# A helical minibinder on a transcriptional regulator

The starting design was a 63-residue minibinder that laid two helices against its target, a transcriptional regulator. Every verdict on binding here came from a prediction, and the structures too were computed rather than measured.

Target sequence (possibly one domain of the protein): MKGATMQIRPIRCEADYKAMLAEVSALIDLDPDADSPEGERLEVLGLLVEAYEEKKFPIAAPTPIEAIRFCMEQGGLTVADMKPYIGSPNRVYEVLNGTRQLSLAMIRRLMTLGIPAEVLVGHEDPVHT

Starting binder: NEALQKAYNKAKYRLALHKKQKAEVAKDMGSPLNQIIVEILKLRIRLAQHRVRRAKKRVEKAQ

Predicted structure:
Amino acid sequence: MKGATMQIRPIRCEADYKAMLAEVSALIDLDPDADSPEGERLEVLGLLVEAYEEKKFPIAAPTPIEAIRFCMEQGGLTVADMKPYIGSPNRVYEVLNGTRQLSLAMIRRLMTLGIPAEVLVGHEDPVHT
Amino acid sequence: NEALQKAYNKAKYRLALHKKQKAEVAKDMGSPLNQIIVEILKLRIRLAQHRVRRAKKRVEKAQ
Repeated sequence: MKGATMQIRPIRCEADYKAMLAEVSALIDLDPDADSPEGERLEVLGLLVEAYEEKKFPIAAPTPIEAIRFCMEQGGLTVADMKPYIGSPNRVYEVLNGTRQLSLAMIRRLMTLGIPAEVLVGHEDPVHT
Repeated sequence: NEALQKAYNKAKYRLALHKKQKAEVAKDMGSPLNQIIVEILKLRIRLAQHRVRRAKKRVEKAQ
């Protein structure tokens, strides 16, 4: 018996979406324990909301370069710190400014930082161009 | 636990990425679509913050 307010069901229209947004927002405001029933409900409802949003309001994915640059910012990684993943500072600068494409080897090594493969490859073949 | 740490790192990365996406879209708030996307990303950030806390707690519990 999960919560007494709203049954889990597909979002079929804008009114359903707005109702579910309100419940997700209220659950977030409660700041529920992740292991609690409220925390689990928030996770499920969040997934439903995200699925509807992807269909109705697609948001452009970042390019692989944007994702790498941001990973460096998040982790406080310098160009020198990228040597194990990309190579010399010159090569790192070339990747970041778009004049050098990511190789499969670079992608494999960058994944060891925790960046998901689908973020680095997108939906295009990274070695083609 | 290495698997839990990897999930935590991935959750943190996704949170940061949503924040970056929001900042980029917010550069052109004259666009009605961008106004909608910013509101979507605000909620996604709040949800991702919850997911980071969940993943962090699981790492700490397993230590």

Binder helix 1 set Lys10, Tyr13, Ala16, Leu17 and Lys20 against a largely nonpolar surface that included the target's Pro62, Phe70 and Pro116. Helix 2 began with aliphatic side chains over target Phe57 and Ile59, paired its Arg44 with target Glu53, and ran on to the target's acidic loop around Asp31. Each step altered the baseline, the best design up to that point.

## The Phe70 surface and the middle of helix 2

Step 1 tested Y13H/L17I, which was predicted to come out behind the baseline. Binder Tyr13 had touched target Cys71, Ile115 and Pro116 and hydrogen-bonded to the Ala67 backbone, whereas histidine only rested against Ala67 and Phe70. Binder Ile17 kept the contact with target Pro62. The smaller ring at position 13 was a plausible cause, but the two mutations were not separated, and neither was kept.

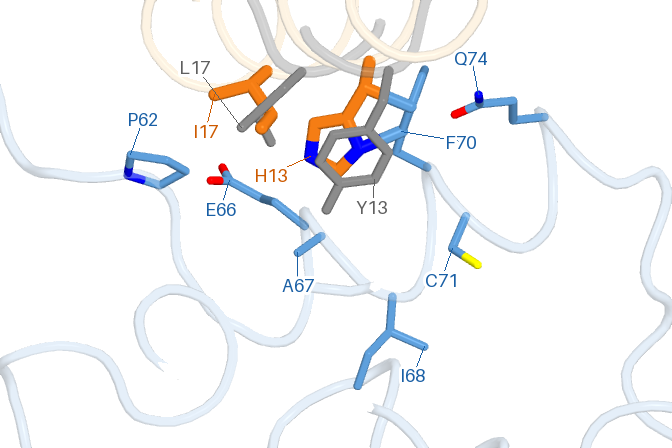
Y13H/L17I near target Pro62, Ala67, Phe70 and Cys71, with old side chains in gray, new ones in orange and target residues in blue. Dashes in these pictures mark polar contacts in a single prediction; a bond that most other predictions lack is treated as absent in the text.

Step 2 evaluated A16H, and the result was modelled as a looser binder. Binder Ala16 had sat against target Phe70 and Gln74, and histidine kept only Phe70. Nearby, binder Tyr13 lost its hydrogen bond and its contact with target Cys71, suggesting that the larger side chain disturbed the seating of the helix. Alanine stayed.

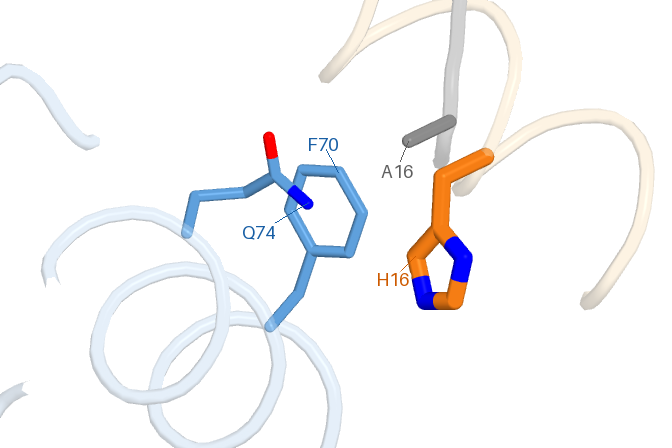
A16H beside target Phe70 and Gln74.

Under R44F, in step 3, the computed affinity fell sharply. Binder Arg44 had formed a salt bridge with target Glu53, while phenylalanine merely lay against Glu50 and Glu53. A nonpolar ring probably screened these carboxylates from water without offering a countercharge. Arginine was retained.

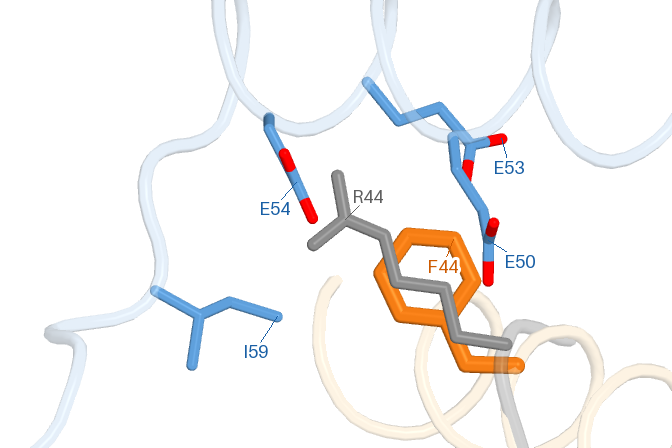
R44F among target Glu50, Glu53, Glu54 and Ile59.

## The Pro116 patch and the flanks of the interface

For the K10E variant of step 4, predicted binding improved. Lysine had touched target Pro116; glutamate touched Gly114 as well, and binder Arg14 came against Pro116. One helical turn apart, Glu10 and Arg14 may have steadied each other where two positive charges had repelled. K10E entered the baseline.

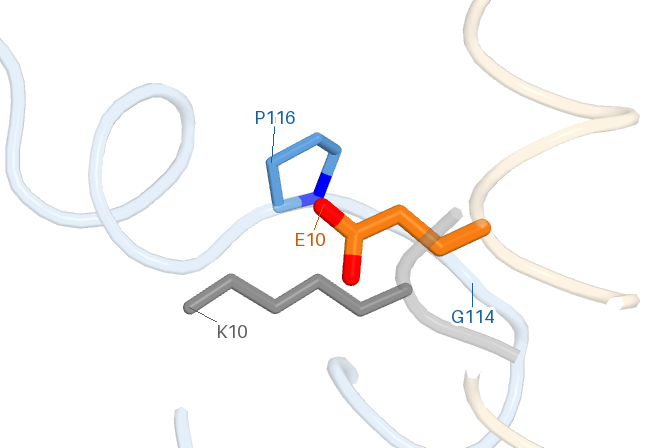
K10E beside target Gly114 and Pro116.

When L17M/H50N was tested in step 5, it came out about level with the baseline in the prediction. Methionine covered target Pro62 and Phe70 as leucine had, while asparagine only grazed target Leu42, against which histidine had rested. That histidine contact apparently counted for little, unless the two effects cancelled. The pair was not adopted.

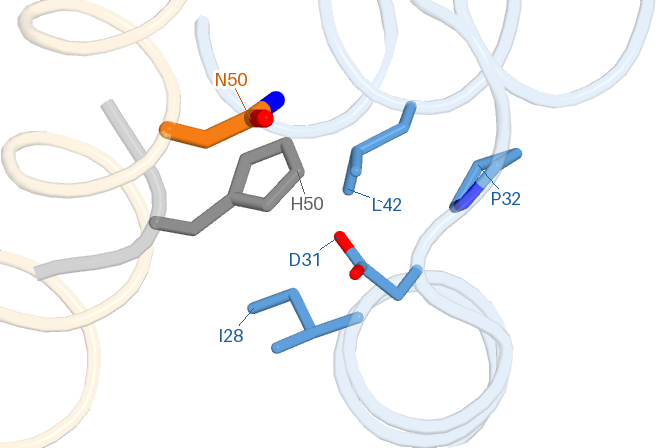
H50N near target Ile28, Asp31, Pro32 and Leu42.

Step 6 evaluated K6L, which gave a tighter predicted binder. The side chain's contact moved from target Met111 to Thr112, and far away binder Lys61 gained a salt bridge with target Asp35. Leucine favors helices and is cheaper to remove from water than lysine, either of which may have helped. Binder Tyr13 lost its hydrogen bond and Arg14 its contact with target Pro116, so neither seemed essential. K6L joined K10E in the baseline.

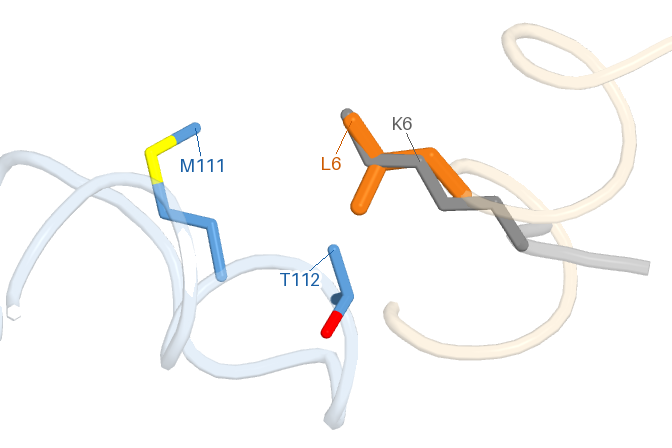
K6L beside target Met111 and Thr112.

Under L43F, in step 7, the modelled affinity hardly moved. Binder Leu43 had touched target Leu21 and Val24, and the ring also reached Ser25, Ile28 and Val49. Binder Leu47, however, lost target Leu42, so the wider coverage may have been offset next door. Leucine stayed.

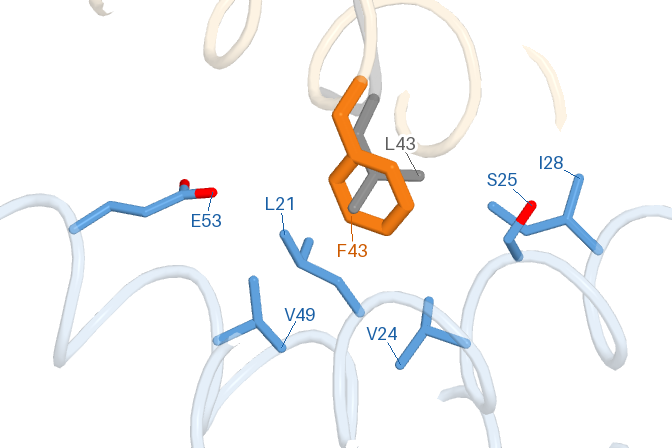
L43F among target Leu21, Val24, Ser25, Ile28 and Val49.

For the A16L variant of step 8, predicted binding deteriorated greatly. The binder shifted on the target, and Leu16 found no lasting partner where alanine had met target Phe70 and Gln74. Binder Asn9, Glu10 and Tyr13 all lost interactions, although His18 and Lys19 made new ones. Together with A16H, this implied room for only a small side chain, and the mutation was dropped.

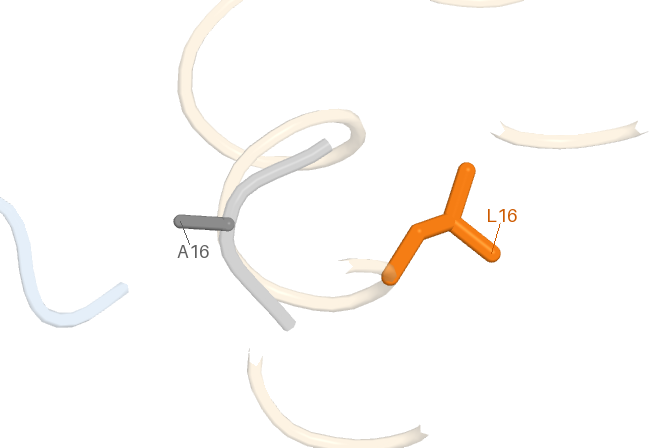
A16L, with the old binder superimposed on the new pose and no target residue near enough to draw.

Step 9 tested E10D, which was computed to fall behind the baseline. Binder Glu10 had rested on target Pro116, but aspartate scarcely reached it or Gly114. Since the charge was unchanged, the shorter reach or aspartate's poorer fit to a helix probably mattered. Glutamate was kept.

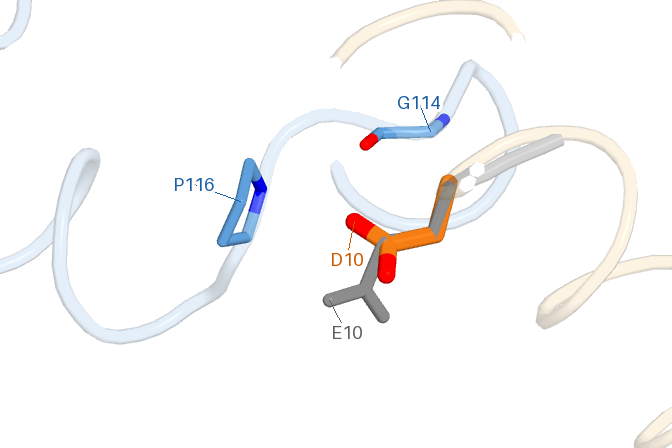
E10D beside target Gly114 and Pro116.

Step 10 evaluated N9Y/L43I, and the variant was a looser binder in the model. Binder Asn9 had hydrogen-bonded to the backbone of target Thr112, whereas tyrosine only brushed that region. Binder Ile43 held target Leu21 but lost Val24. Either change could have been responsible, and both were set aside.

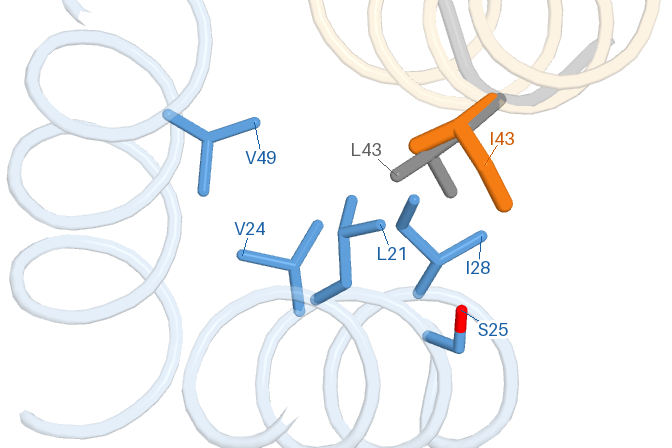
L43I near target Leu21, Val24, Ser25 and Ile28.

Under Y13E, in step 11, the predicted affinity dropped steeply. In this baseline binder Tyr13 had spanned target Phe70, Cys71, Gly114, Ile115 and Pro116. Glutamate retained only Gly114, and binder Asn9 lost its hydrogen bond. Trading a broad ring for a charge in such a nonpolar site was the likely cost, and tyrosine stayed.

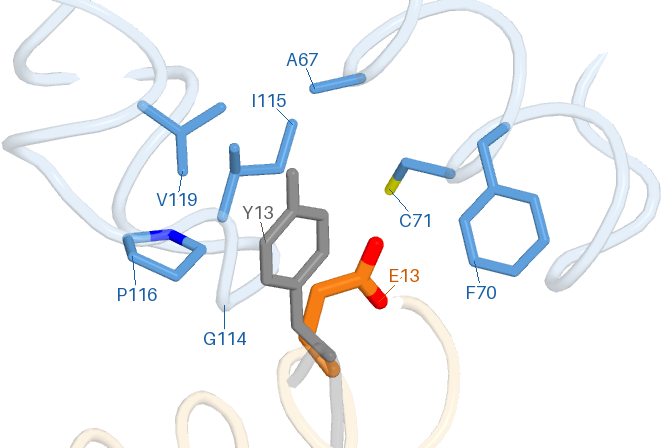
Y13E among target Phe70, Cys71, Gly114, Ile115 and Pro116.

## Along helix 2

For the I36L variant of step 12, computed binding persisted almost unchanged. Both isomers lay against target Phe57, which seemed to accept either branching pattern. The baseline kept isoleucine.

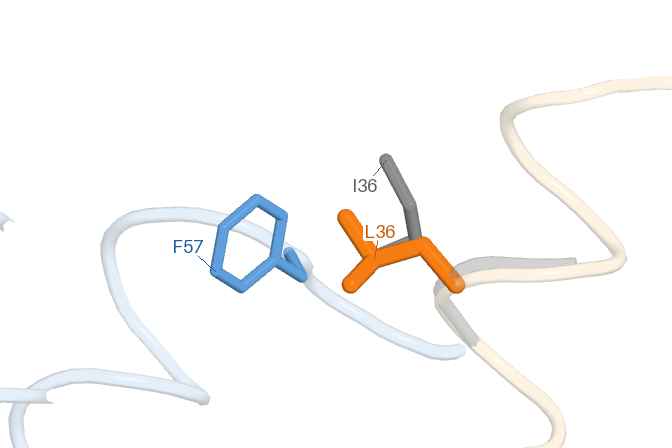
I36L beside target Phe57.

Step 13 tested R54K, which was predicted to be about level with the baseline. Lysine kept arginine's contact with target Ala34 but not its salt bridge to Glu43, and binder Lys61 parted from target Asp35. These ion pairs apparently contributed little, as is common where water competes for the charges. The mutation was not carried forward.

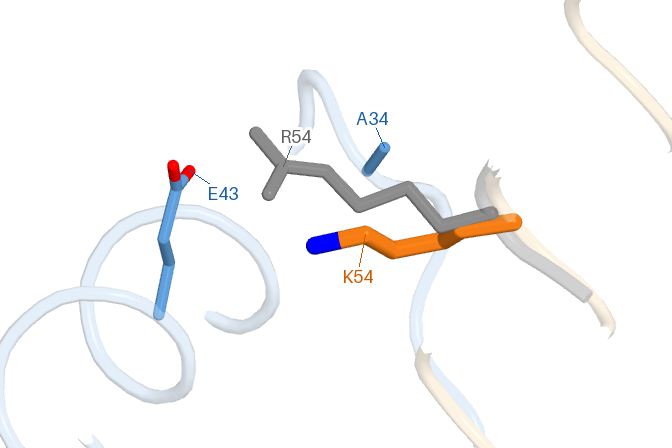
R54K beside target Ala34 and Glu43.

Step 14 evaluated L43V/R54K, modelled as about as tight a binder as the baseline, which remained in place. Binder Lys54 did bridge to target Glu43 this time. Valine, like isoleucine before it, touched target Leu21 but not Val24. That this loss was tolerated hinted that N9Y had been the costlier part of step 10.

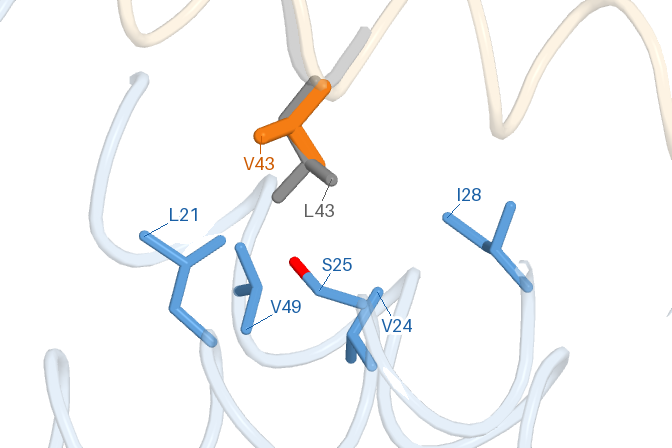
L43V near target Leu21, Val24, Ser25 and Ile28.

Under L33E, in step 15, the expected affinity stayed about where it was. Binder Leu33 had only skimmed target Phe57, and glutamate made no persistent contact. At this edge the charge could presumably remain in water. The baseline was unchanged.

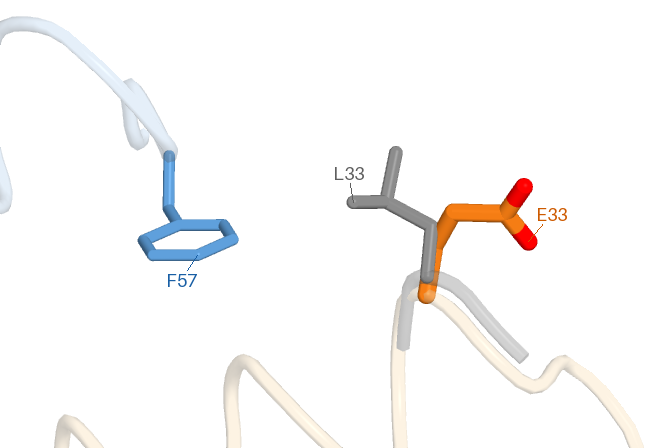
L33E near target Phe57.

## The target's loops

For the N9S/Y13E variant of step 16, predicted binding deteriorated severely. Serine lacked asparagine's hydrogen bond to target Thr112, and binder Glu13 again reached only target Gly114. Y13E alone had produced a large loss, so it sufficed to explain this one. Neither mutation was kept.

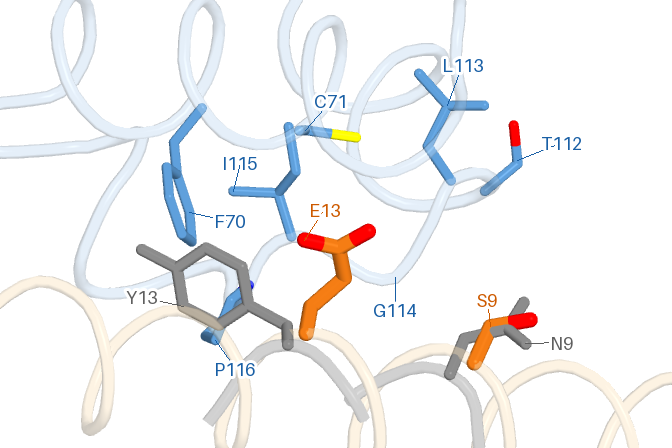
N9S/Y13E near target Phe70, Cys71, Thr112, Gly114 and Pro116.

Step 17 tested N9Y/L41E, which came out far behind the baseline in the prediction. The variant could not be placed reliably on the target, so its contacts were unknown. In the baseline, binder Asn9 had bonded to target Thr112 and binder Leu41 had covered target Ile59. Because N9Y had still allowed a pose in step 10, suspicion fell on the charge at the nonpolar position 41, though L41E was never tried alone. The pair was discarded.

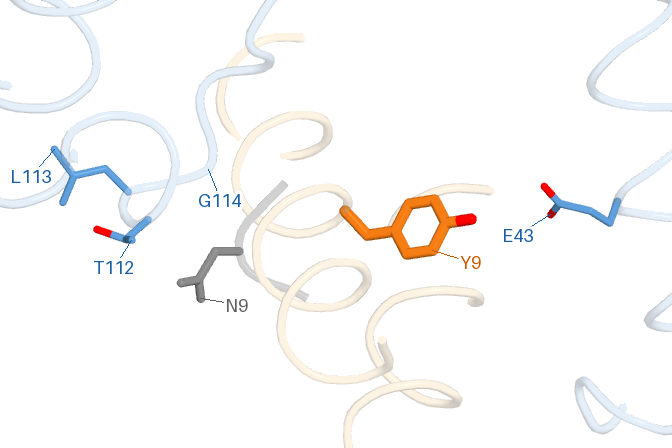
N9Y, with the variant superimposed on the earlier design's pose, shown with target Glu43, Thr112, Leu113 and Gly114.

Step 18 evaluated H50W/R54Q, and the result was a tighter predicted binder. Binder His50 had touched target Pro32 and Leu42; tryptophan added Asp31, Ala34 and Gly39 and hydrogen-bonded to the Pro32 backbone. Binder Gln54 gave up the salt bridge to target Glu43 for hydrogen bonds to the backbone of Pro32 and Ala34. Loops often leave backbone groups free, and a broad indole beside a neutral amide appeared to suit this one. Their separate shares were unknown, and both entered the baseline.

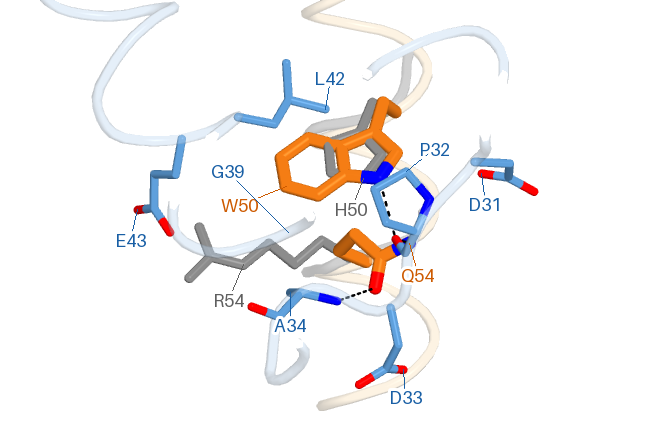
H50W/R54Q with target Asp31, Pro32, Asp33, Ala34, Gly39, Leu42 and Glu43.

Under N9S, in step 19, the computed affinity scarcely changed. Serine lost the hydrogen bond to target Thr112 and made only glancing contact there and with Leu113 and Gly114. The bond therefore seemed dispensable, and any penalty from N9Y more likely reflected bulk. Asparagine stayed.

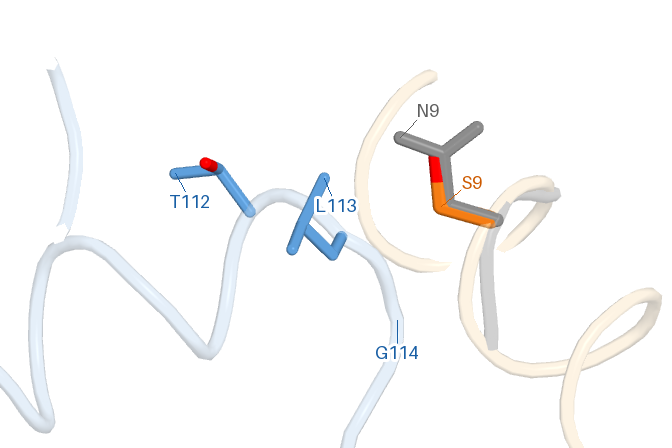
N9S beside target Thr112, Leu113 and Gly114.

## The interface as a whole

The best design of the series was that of step 18. It carried K6L/K10E/H50W/R54Q and was predicted to bind far better than the start, with a confidently modelled interface.

Final binder: NEALQLAYNEAKYRLALHKKQKAEVAKDMGSPLNQIIVEILKLRIRLAQWRVRQAKKRVEKAQ

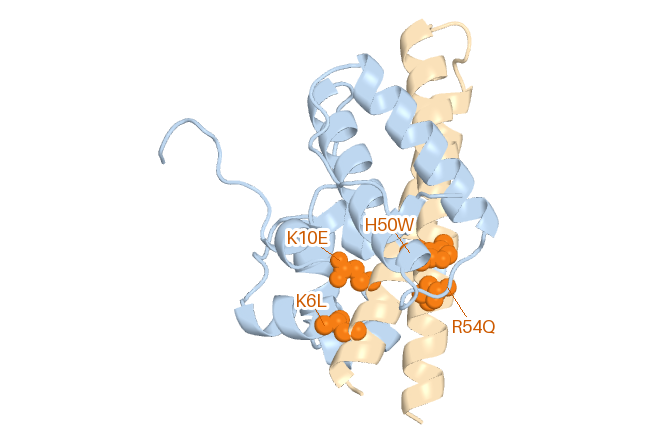
The whole final complex, with the target in pale blue, the binder in pale orange and side chains that differ from the start as orange spheres.

On binder helix 1, the predictions favored tyrosine at position 13 to span the target surface from Phe70 to Pro116, with a small alanine at 16 beside it. They preferred leucine to lysine at 6, and glutamate to either lysine or aspartate at 10.

On helix 2, they favored arginine at 44 opposite target Glu53, tryptophan at 50 together with glutamine at 54 against the target's Pro32 loop, and probably a nonpolar residue at 41 over target Ile59. Other binder positions were more forgiving: 9 accepted serine, 33 glutamate, 36 leucine, and 43 phenylalanine or valine. The changes to avoid, by these predictions, were bulk at 16, an acid at 13 and probably at 41, and a nonpolar ring in place of the positive charge at 44.